# Designing a minibinder against macrophage migration inhibitory factor

The target is a macrophage migration inhibitory factor (MIF) from bacteria of the order Eubacteriales.

Target sequence: MPYIDAKLTISLSSEQKEELKSEFGKLISCLNKTETYLMVGIDDGADLWFGGMKLEAGAYIAVSLLGNAGPDQYDRMTREICKMLQEKFGIASDGVYVTYHPVRDWGWDGHNF

The binder is a 78-residue miniprotein that presents two helices to MIF.

Starting binder sequence: VTLSHRIAAVAFEFEQLASDTDQAISRSDGRQREALERLLAAIQYTIDFLDTLFQIARAREKGETNPEAEAKLRRMLQ

Predicted complex (target, then binder):
């Protein structure tokens, strides 16, 4: 049960959104999770300021999960997200924040797990 | 709760076990690491099986079928 909320400065086509969603589906395995239970939200064309300066190319990636993972697994996922954003979307890693939100309570289909 | 919800809850527990095993691997070497890697592979196979059952159960709960998941299950049971 993971959720990835992606906010990007650049505008994405529908095809680019499908690609980004699919890349997150691959990368959730860093946390020993599968795409089967993954939800992805994408907000493109966002305004982001960092250090008081507007980012021309940047992203904020918030990863929520039921339970927890290890710090080395989070660190690896951050490296893989930054690599993917640079290689496929032209977003340099110094314009990317990634945060991890492990939670105790997770609801789906009218009930908590 | 539905059957699919119950399957997803069991899959979550196996994902946590996979995470714990993966963390143990990072602290291990030699024969201990090899044994833990075999354990992780078995856990990952079980997760894939539960995900497949989830997809089948979820489709049926909606009055539908999931032919791809049904075919995958048959392959996994061979």
């Amino acid at each position: 049960m993971p959720y990835i909320d992606a906010k990007l400065t650049i505008s994405l086509s529908s095809e680019q959104k499908e690609e980004l969603k699919s890349e997150f589906g691959k990368l959730i395995s860093c946390l020993n999770k599968t795409e089967t239970y993954l939800m992805v939200g994408i907000d493109d064309g966002a305004d982001l300021w960092f250090g008081g300066m507007k980012l021309e190319a940047g992203a904020y990636i918030a990863v929520s999960l039921l339970g927890n993972a290890g710090p080395d697994q989070y660190d690896r996922m951050t490296r893989e997200i930054c690599k993917m954003l640079q290689e496929k979307f032209g977003i340099a890693s110094d314009g990317v924040y990634v945060t991890y939100h492990p939670v105790r309570d997770w609801g789906w289909d009218g009930h908590n797990f | 709760v539905t059957l699919s919800h119950r399957i997803a809850a069991v899959a979550f527990e196996f994902e946590q076990l996979a995470s714990d095993t993966d963390q143990a691997i990072s602290r291990s070497d030699g024969r201990q690491r090899e044994a833990l890697e075999r354990l992780l592979a078995a856990i990952q196979y079980t997760i894939d099986f539960l995900d497949t059952l989830f997809q089948i159960a979820r489709a049926r709960e909606k009055g539908e079928t999931n032919p791809e998941a049904e075919a995958k299950l048959r392959r996994m049971l061979q």

The site on MIF is made largely of loops. It comprises the N-terminal Met1, a stretch from Leu31 to Tyr37, another from Leu66 to Gln73, and a largely aromatic patch that includes Trp108, His111 and Phe113. The binder's first helix reaches all these regions, while its second lies against MIF's Thr36, Tyr37 and Trp108.

All structures here are computed, and each outcome comes from comparing predicted interfaces rather than from measurement. Every variant is built on the running best, initially the starting binder, and replacements always refer to binder residues.

## 1. A8L+A18R

With A8L+A18R in place, the binder is predicted to fall far short of the running best. In the first helix, Ala8 rests against MIF's Tyr37 and Phe113, and Ala18 against its Asn32. The variant has no reliable docked structure. Larger side chains may hold the helix away from the surface, though either replacement could be responsible.

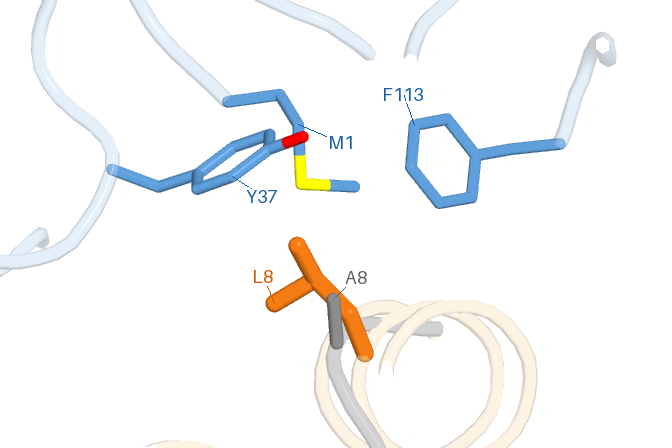
A8L near MIF's Met1, Tyr37 and Phe113, with the old side chain gray, the new one orange and target residues blue. Only one of the repeated predictions is pictured each time, with dashes for its possible hydrogen bonds; a bond that most other predictions lack is treated as absent in the text.

## 2. E15D+R58H

E15D+R58H presumably makes the binder inferior to the running best at binding MIF. The shorter Asp15 keeps the salt bridge that Glu15 makes to MIF's Lys33. In the second helix, His58 still lies against MIF's Trp108 but lacks the arginine's salt bridge to Asp109. That loss is a plausible cause, although shortening residue 15 may also contribute.

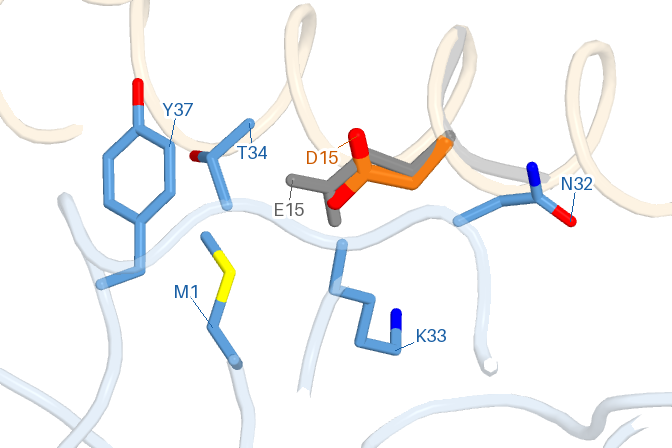
E15D beside MIF's Lys33, Thr34 and Tyr37.

## 3. A42S

In the A42S variant, the predicted bond with MIF is stronger than in the running best. Neither alanine nor serine at this second-helix position touches the target consistently, so the contacts do not explain the gain. A42S is carried forward.

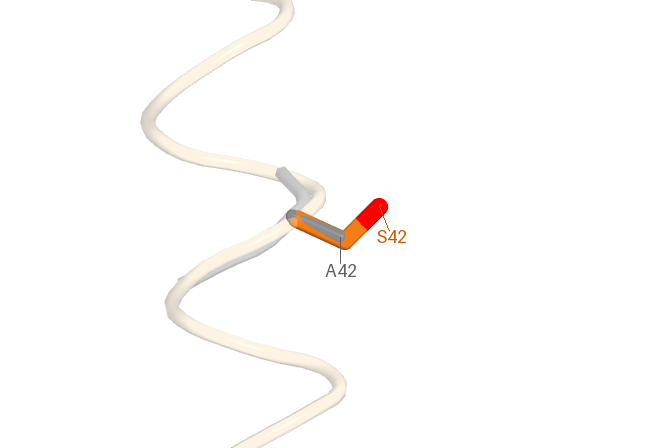
A42S, with no target residue close enough to be drawn.

## 4. S4D+E15K

Variant S4D+E15K has a far lower predicted affinity than the running best. Ser4 only grazes MIF's Trp108, whereas Glu15 pairs with its Lys33. A lysine at 15 would set positive charge against positive charge, which may be why no convincing complex emerges. The effect of Asp4 cannot be separated out.

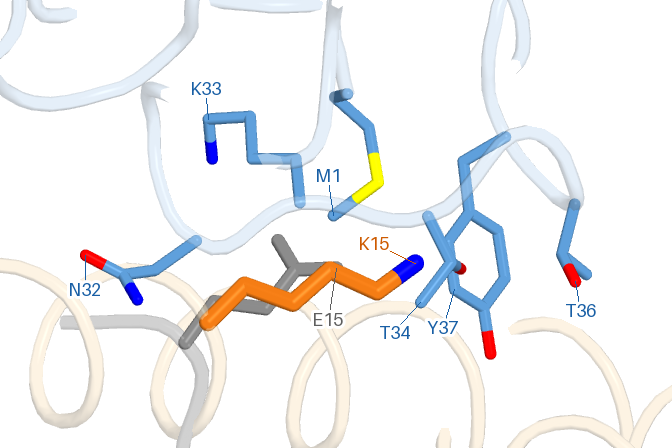
E15K laid onto the earlier design's pose, near MIF's Lys33, Thr34 and Tyr37.

## 5. E15W

With E15W in place, the binder is predicted to perform far worse than the running best. Tryptophan gives up the salt bridge and spreads across MIF's Met1, Pro2, Lys33 and Tyr37. Touching more of the target does not help here, and the large ring probably suits this partly polar recess poorly.

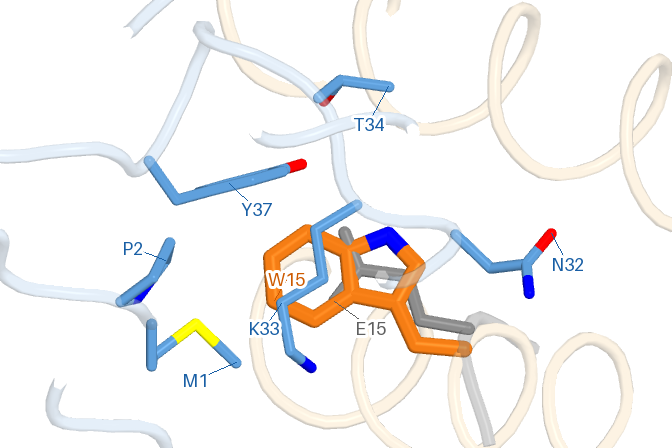
E15W among MIF's Met1, Pro2, Lys33 and Tyr37.

## 6. A9G+E15Q

For binding MIF, A9G+E15Q is expected to make the binder superior to the running best. Ala9 brushes MIF's Phe113, and Gly9 lightly touches both Phe113 and Met1. Gln15 stays against MIF's Lys33 without a salt bridge, so that charge pair appears dispensable. Glutamine preserves glutamate's reach and polarity, but neither replacement can claim the gain alone. Both are carried forward.

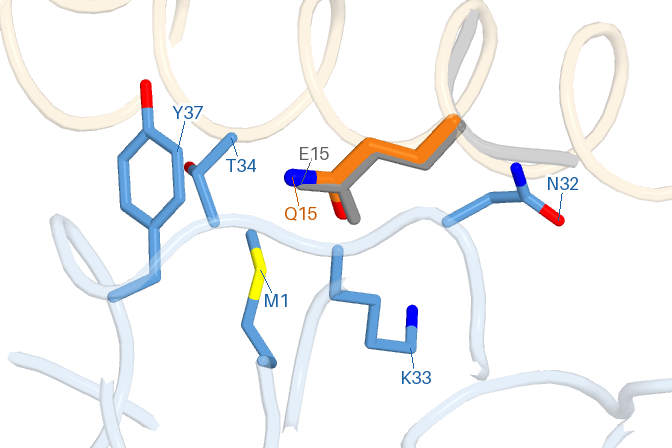
E15Q beside MIF's Lys33, Thr34 and Tyr37.

## 7. Q55E

In the Q55E variant, the modelled bond with MIF is about as strong as in the running best. Glutamine and glutamate alike only skim MIF's Thr36 from the second helix, so the added charge seems to matter little at this edge. Gln55 stays.

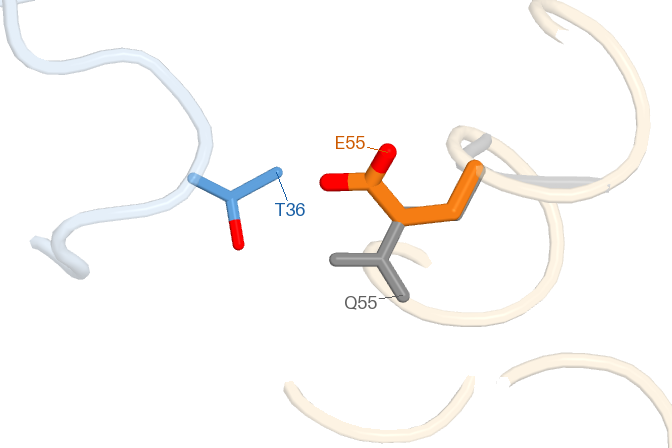
Q55E next to MIF's Thr36.

## 8. S4F+D51S

Predicted affinity for S4F+D51S is far below that of the running best. Phe4 settles against MIF's Trp108, which Ser4 hardly reaches. In the second helix, Asp51 hydrogen-bonds to MIF's Thr34, Thr36 and Tyr37, whereas Ser51 keeps only the bond to Thr34 and loses touch with Tyr37. Elsewhere, the binder's Asp22 and Gln44 gain hydrogen bonds to MIF's Asn32. Dismantling the aspartate's network likely outweighs these additions, though Phe4 may share the blame.

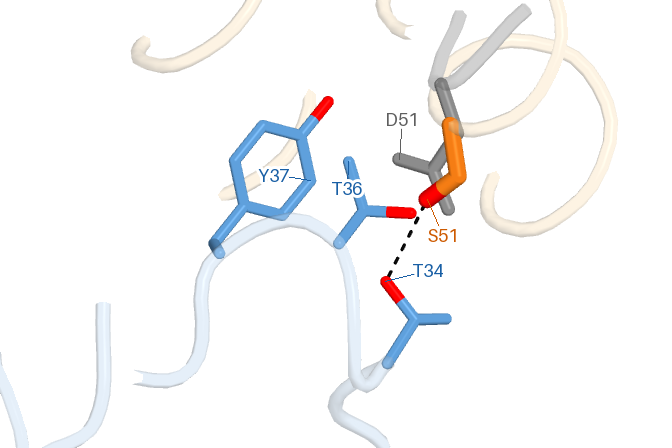
D51S facing MIF's Thr34, Thr36 and Tyr37.

## 9. F12A+Q44N

With F12A+Q44N in place, the binder is predicted to outperform the running best. Phe12 lies against MIF's Met1, Leu66 and Gly67, while Ala12 reaches only Met1. Residue 44 has no lasting target contact before or after. New hydrogen bonds join the binder's Gln15 to MIF's Thr34 and its Asp22 to MIF's Asn32. Removing the ring may let the first helix seat better, although Asn44 could also contribute. Both replacements are carried forward.

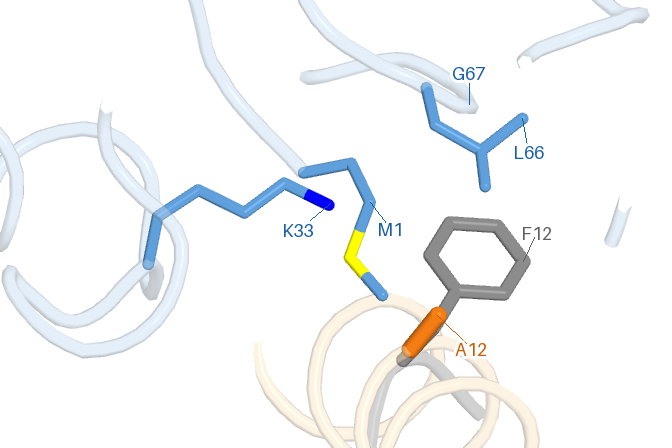
F12A near MIF's Met1, Lys33, Leu66 and Gly67.

## 10. V1T+S19L

V1T+S19L presumably leaves the binder far inferior to the running best at binding MIF. Thr1 touches MIF's His111 just as Val1 does. Ser19 sits against MIF's Asn32 and hydrogen-bonds to its Gln73, whereas Leu19 trades that bond for packing against Leu31, Asn32 and Ala69. The binder's Gln15 and Asp22 also lose their hydrogen bonds, and its Gln23 leaves MIF's Gly70. These scattered losses suggest that leucine's bulk displaces the helix.

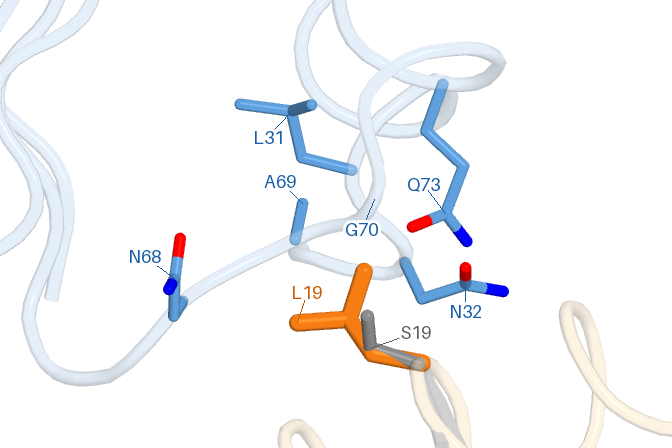
S19L among MIF's Leu31, Asn32, Ala69 and Gln73.

## 11. H5Q+S19P

In the H5Q+S19P variant, the predicted bond with MIF is far weaker than in the running best. His5 nestles among MIF's Trp108, His111 and Phe113, hydrogen-bonding to the backbone of the first two. Gln5 keeps contact with Trp108 but bonds to Asp109 instead. Pro19 cannot bond to MIF's Gln73 and may distort the helix. The binder's Ala8 also loses MIF's Tyr37, and its Gln15 switches from Thr34 to the Met1 backbone. Either replacement could drive the decline.

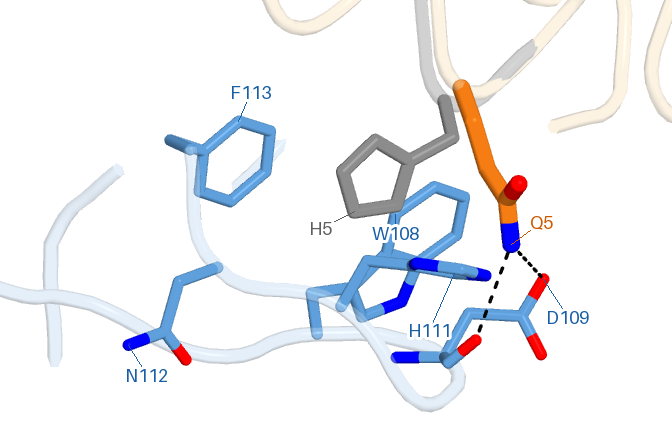
H5Q beside MIF's Trp108, Asp109, His111 and Phe113.

## 12. L3E+H5F

Variant L3E+H5F has a predicted affinity similar to that of the running best. Residue 3 makes no regular contact with MIF in either form. Phe5 lacks histidine's hydrogen bonds but preserves the packing against MIF's Trp108, His111 and Phe113, suggesting that a ring matters more here than those bonds. Neither replacement is kept.

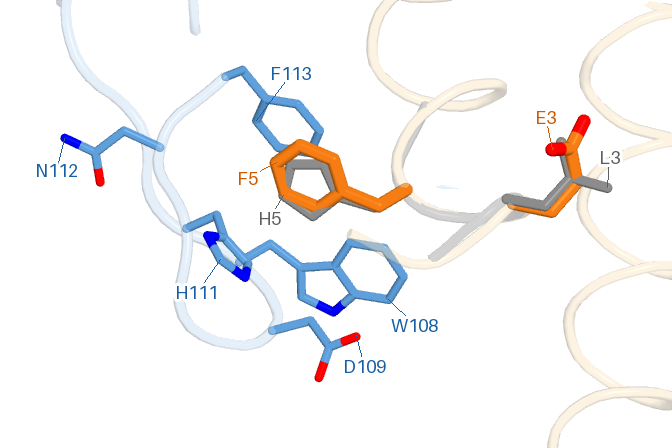
H5F and L3E, with MIF's Trp108, His111 and Phe113 nearby.

## 13. A8E+D51E

With A8E+D51E in place, the binder is predicted to do far worse than the running best, and its position on MIF becomes uncertain. Glu8 would force a long, charged side chain into the spot where alanine meets MIF's Tyr37 and Phe113. Glu51 preserves the charge but may overshoot Asp51's hydrogen bonds to MIF's Thr34 and Tyr37. Either could spoil the fit.

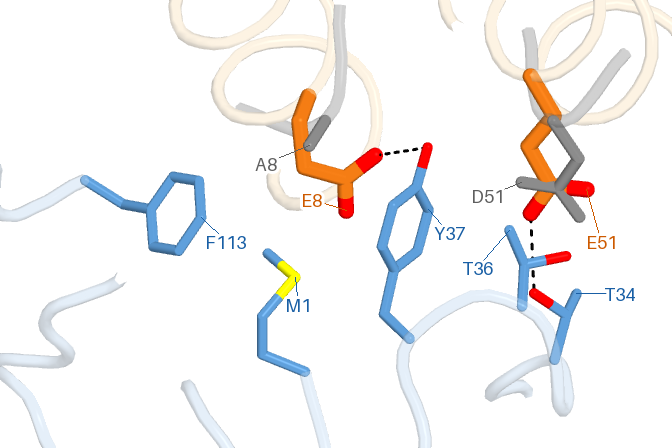
D51E and A8E around MIF's Thr34, Thr36, Tyr37 and Phe113.

## 14. Q16R+D22K

As a partner for MIF, Q16R+D22K is expected to be far inferior to the running best. The binder's Gln16 hydrogen-bonds to the backbone of MIF's Asn68, and its Asp22 to MIF's Asn32. Arg16 merely brushes Gly67, and Lys22 scarcely reaches Asn32 and Gln73. The bond from the binder's Gln15 to MIF's Thr34 disappears too. Long, positive side chains seem poor substitutes for this pair.

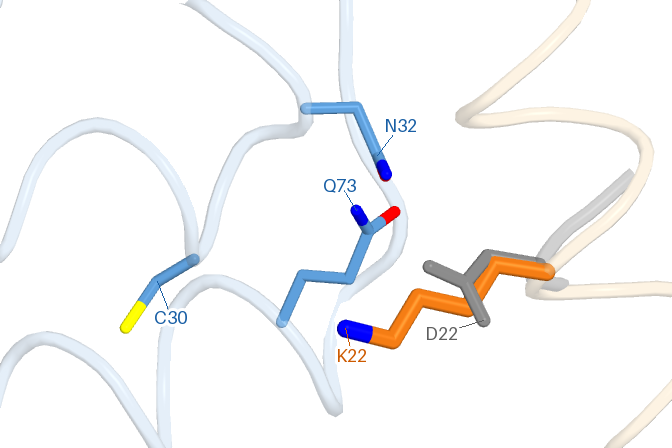
D22K near MIF's Cys30, Asn32 and Gln73.

## 15. H5F+Q55L

In the H5F+Q55L variant, the computed bond with MIF is about as strong as in the running best. Phe5 again fills histidine's place among MIF's Trp108, His111 and Phe113 without the hydrogen bonds, supporting the idea that either ring serves. Leu55, like glutamine, only grazes MIF's Thr36. The running best is unchanged.

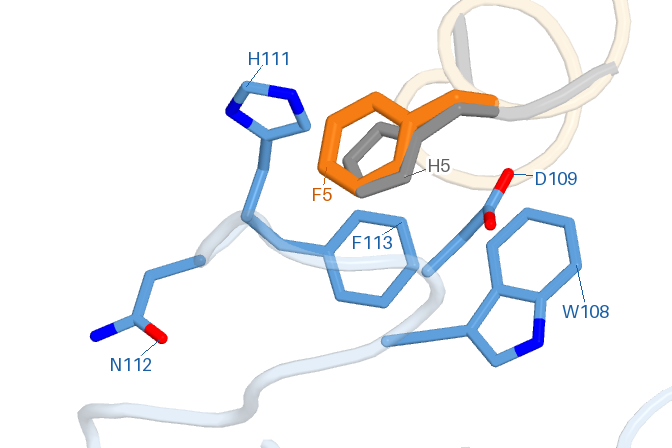
H5F against MIF's Trp108, His111 and Phe113.

## 16. L50E

Variant L50E has a far lower predicted affinity than the running best and yields no dependable complex. Leu50, in the second helix, makes only glancing contact with MIF's Tyr37, too little to explain the result. It may instead support packing between the binder's helices, which a charged side chain would disturb.

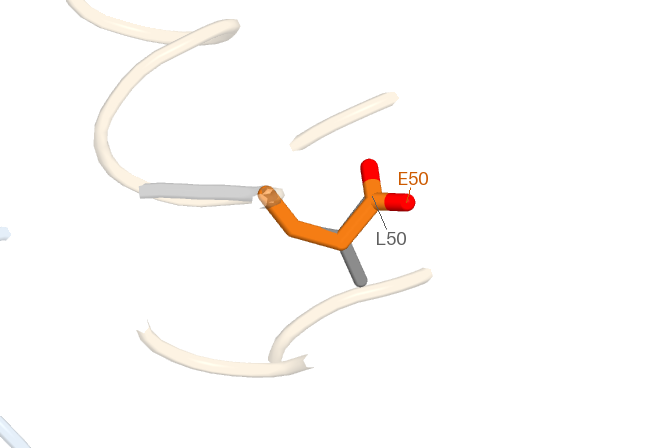
L50E laid onto the earlier design's pose, with no target residue close enough to be drawn.

## 17. Q15T+R58T

With Q15T+R58T in place, the binder is predicted to trail the running best by a wide margin. The shorter Thr15 hydrogen-bonds to MIF's Lys33 but loses glutamine's bond to Thr34. Arg58 by now only brushes MIF's Trp108, and Thr58 has no consistent contact. Lost reach at 15 is a plausible cause, though both threonines may also destabilize their helices.

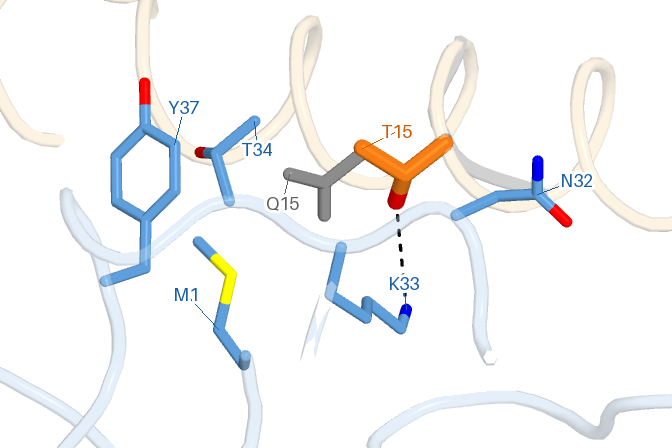
Q15T beside MIF's Lys33, Thr34 and Tyr37.

## The overall best design

The best design is variant 9, which carries A9G+F12A+E15Q+A42S+Q44N. It has a confidently modelled interface and is predicted to bind far better than the starting binder.

Final binder sequence: VTLSHRIAGVAAEFQQLASDTDQAISRSDGRQREALERLLASINYTIDFLDTLFQIARAREKGETNPEAEAKLRRMLQ

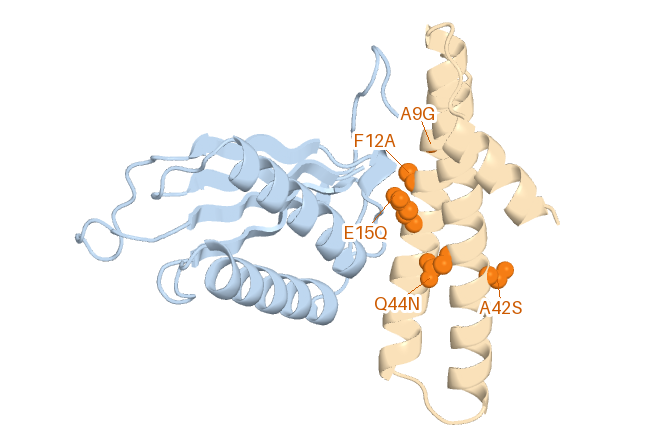
The whole final complex, with MIF pale blue, the binder pale orange and side chains that differ from the start as orange spheres.

## What MIF wants from a binder

The predictions favor a first helix that lies close to the target. An aromatic ring at binder position 5, histidine or phenylalanine, fits among MIF's Trp108, His111 and Phe113. Alanines at 8, 11, 12 and 18 provide a low surface against MIF's Phe113, Tyr37, Met1 and Asn32. Polar side chains of matching length complete this face, with the binder's Gln15 bonding to MIF's Thr34, Gln16 to the Asn68 backbone, Ser19 to Gln73 and Asp22 to Asn32.

On the second helix, the predictions favor Asp51 for hydrogen bonds to MIF's Thr34 and Tyr37, and Leu50 as likely structural support. The binder's Phe54, never varied, covers MIF's Thr36, Tyr37 and Trp108. Binder positions 3 and 55 appear tolerant.

The predictions disfavor tryptophan at 15 and glutamate at 50. With less certainty, because the evidence comes from paired replacements, they also argue against enlarging 8, 18 or 19, putting proline at 19, placing positive charge at 15, 16 or 22, shortening 15 or 58, and changing the length of Asp51.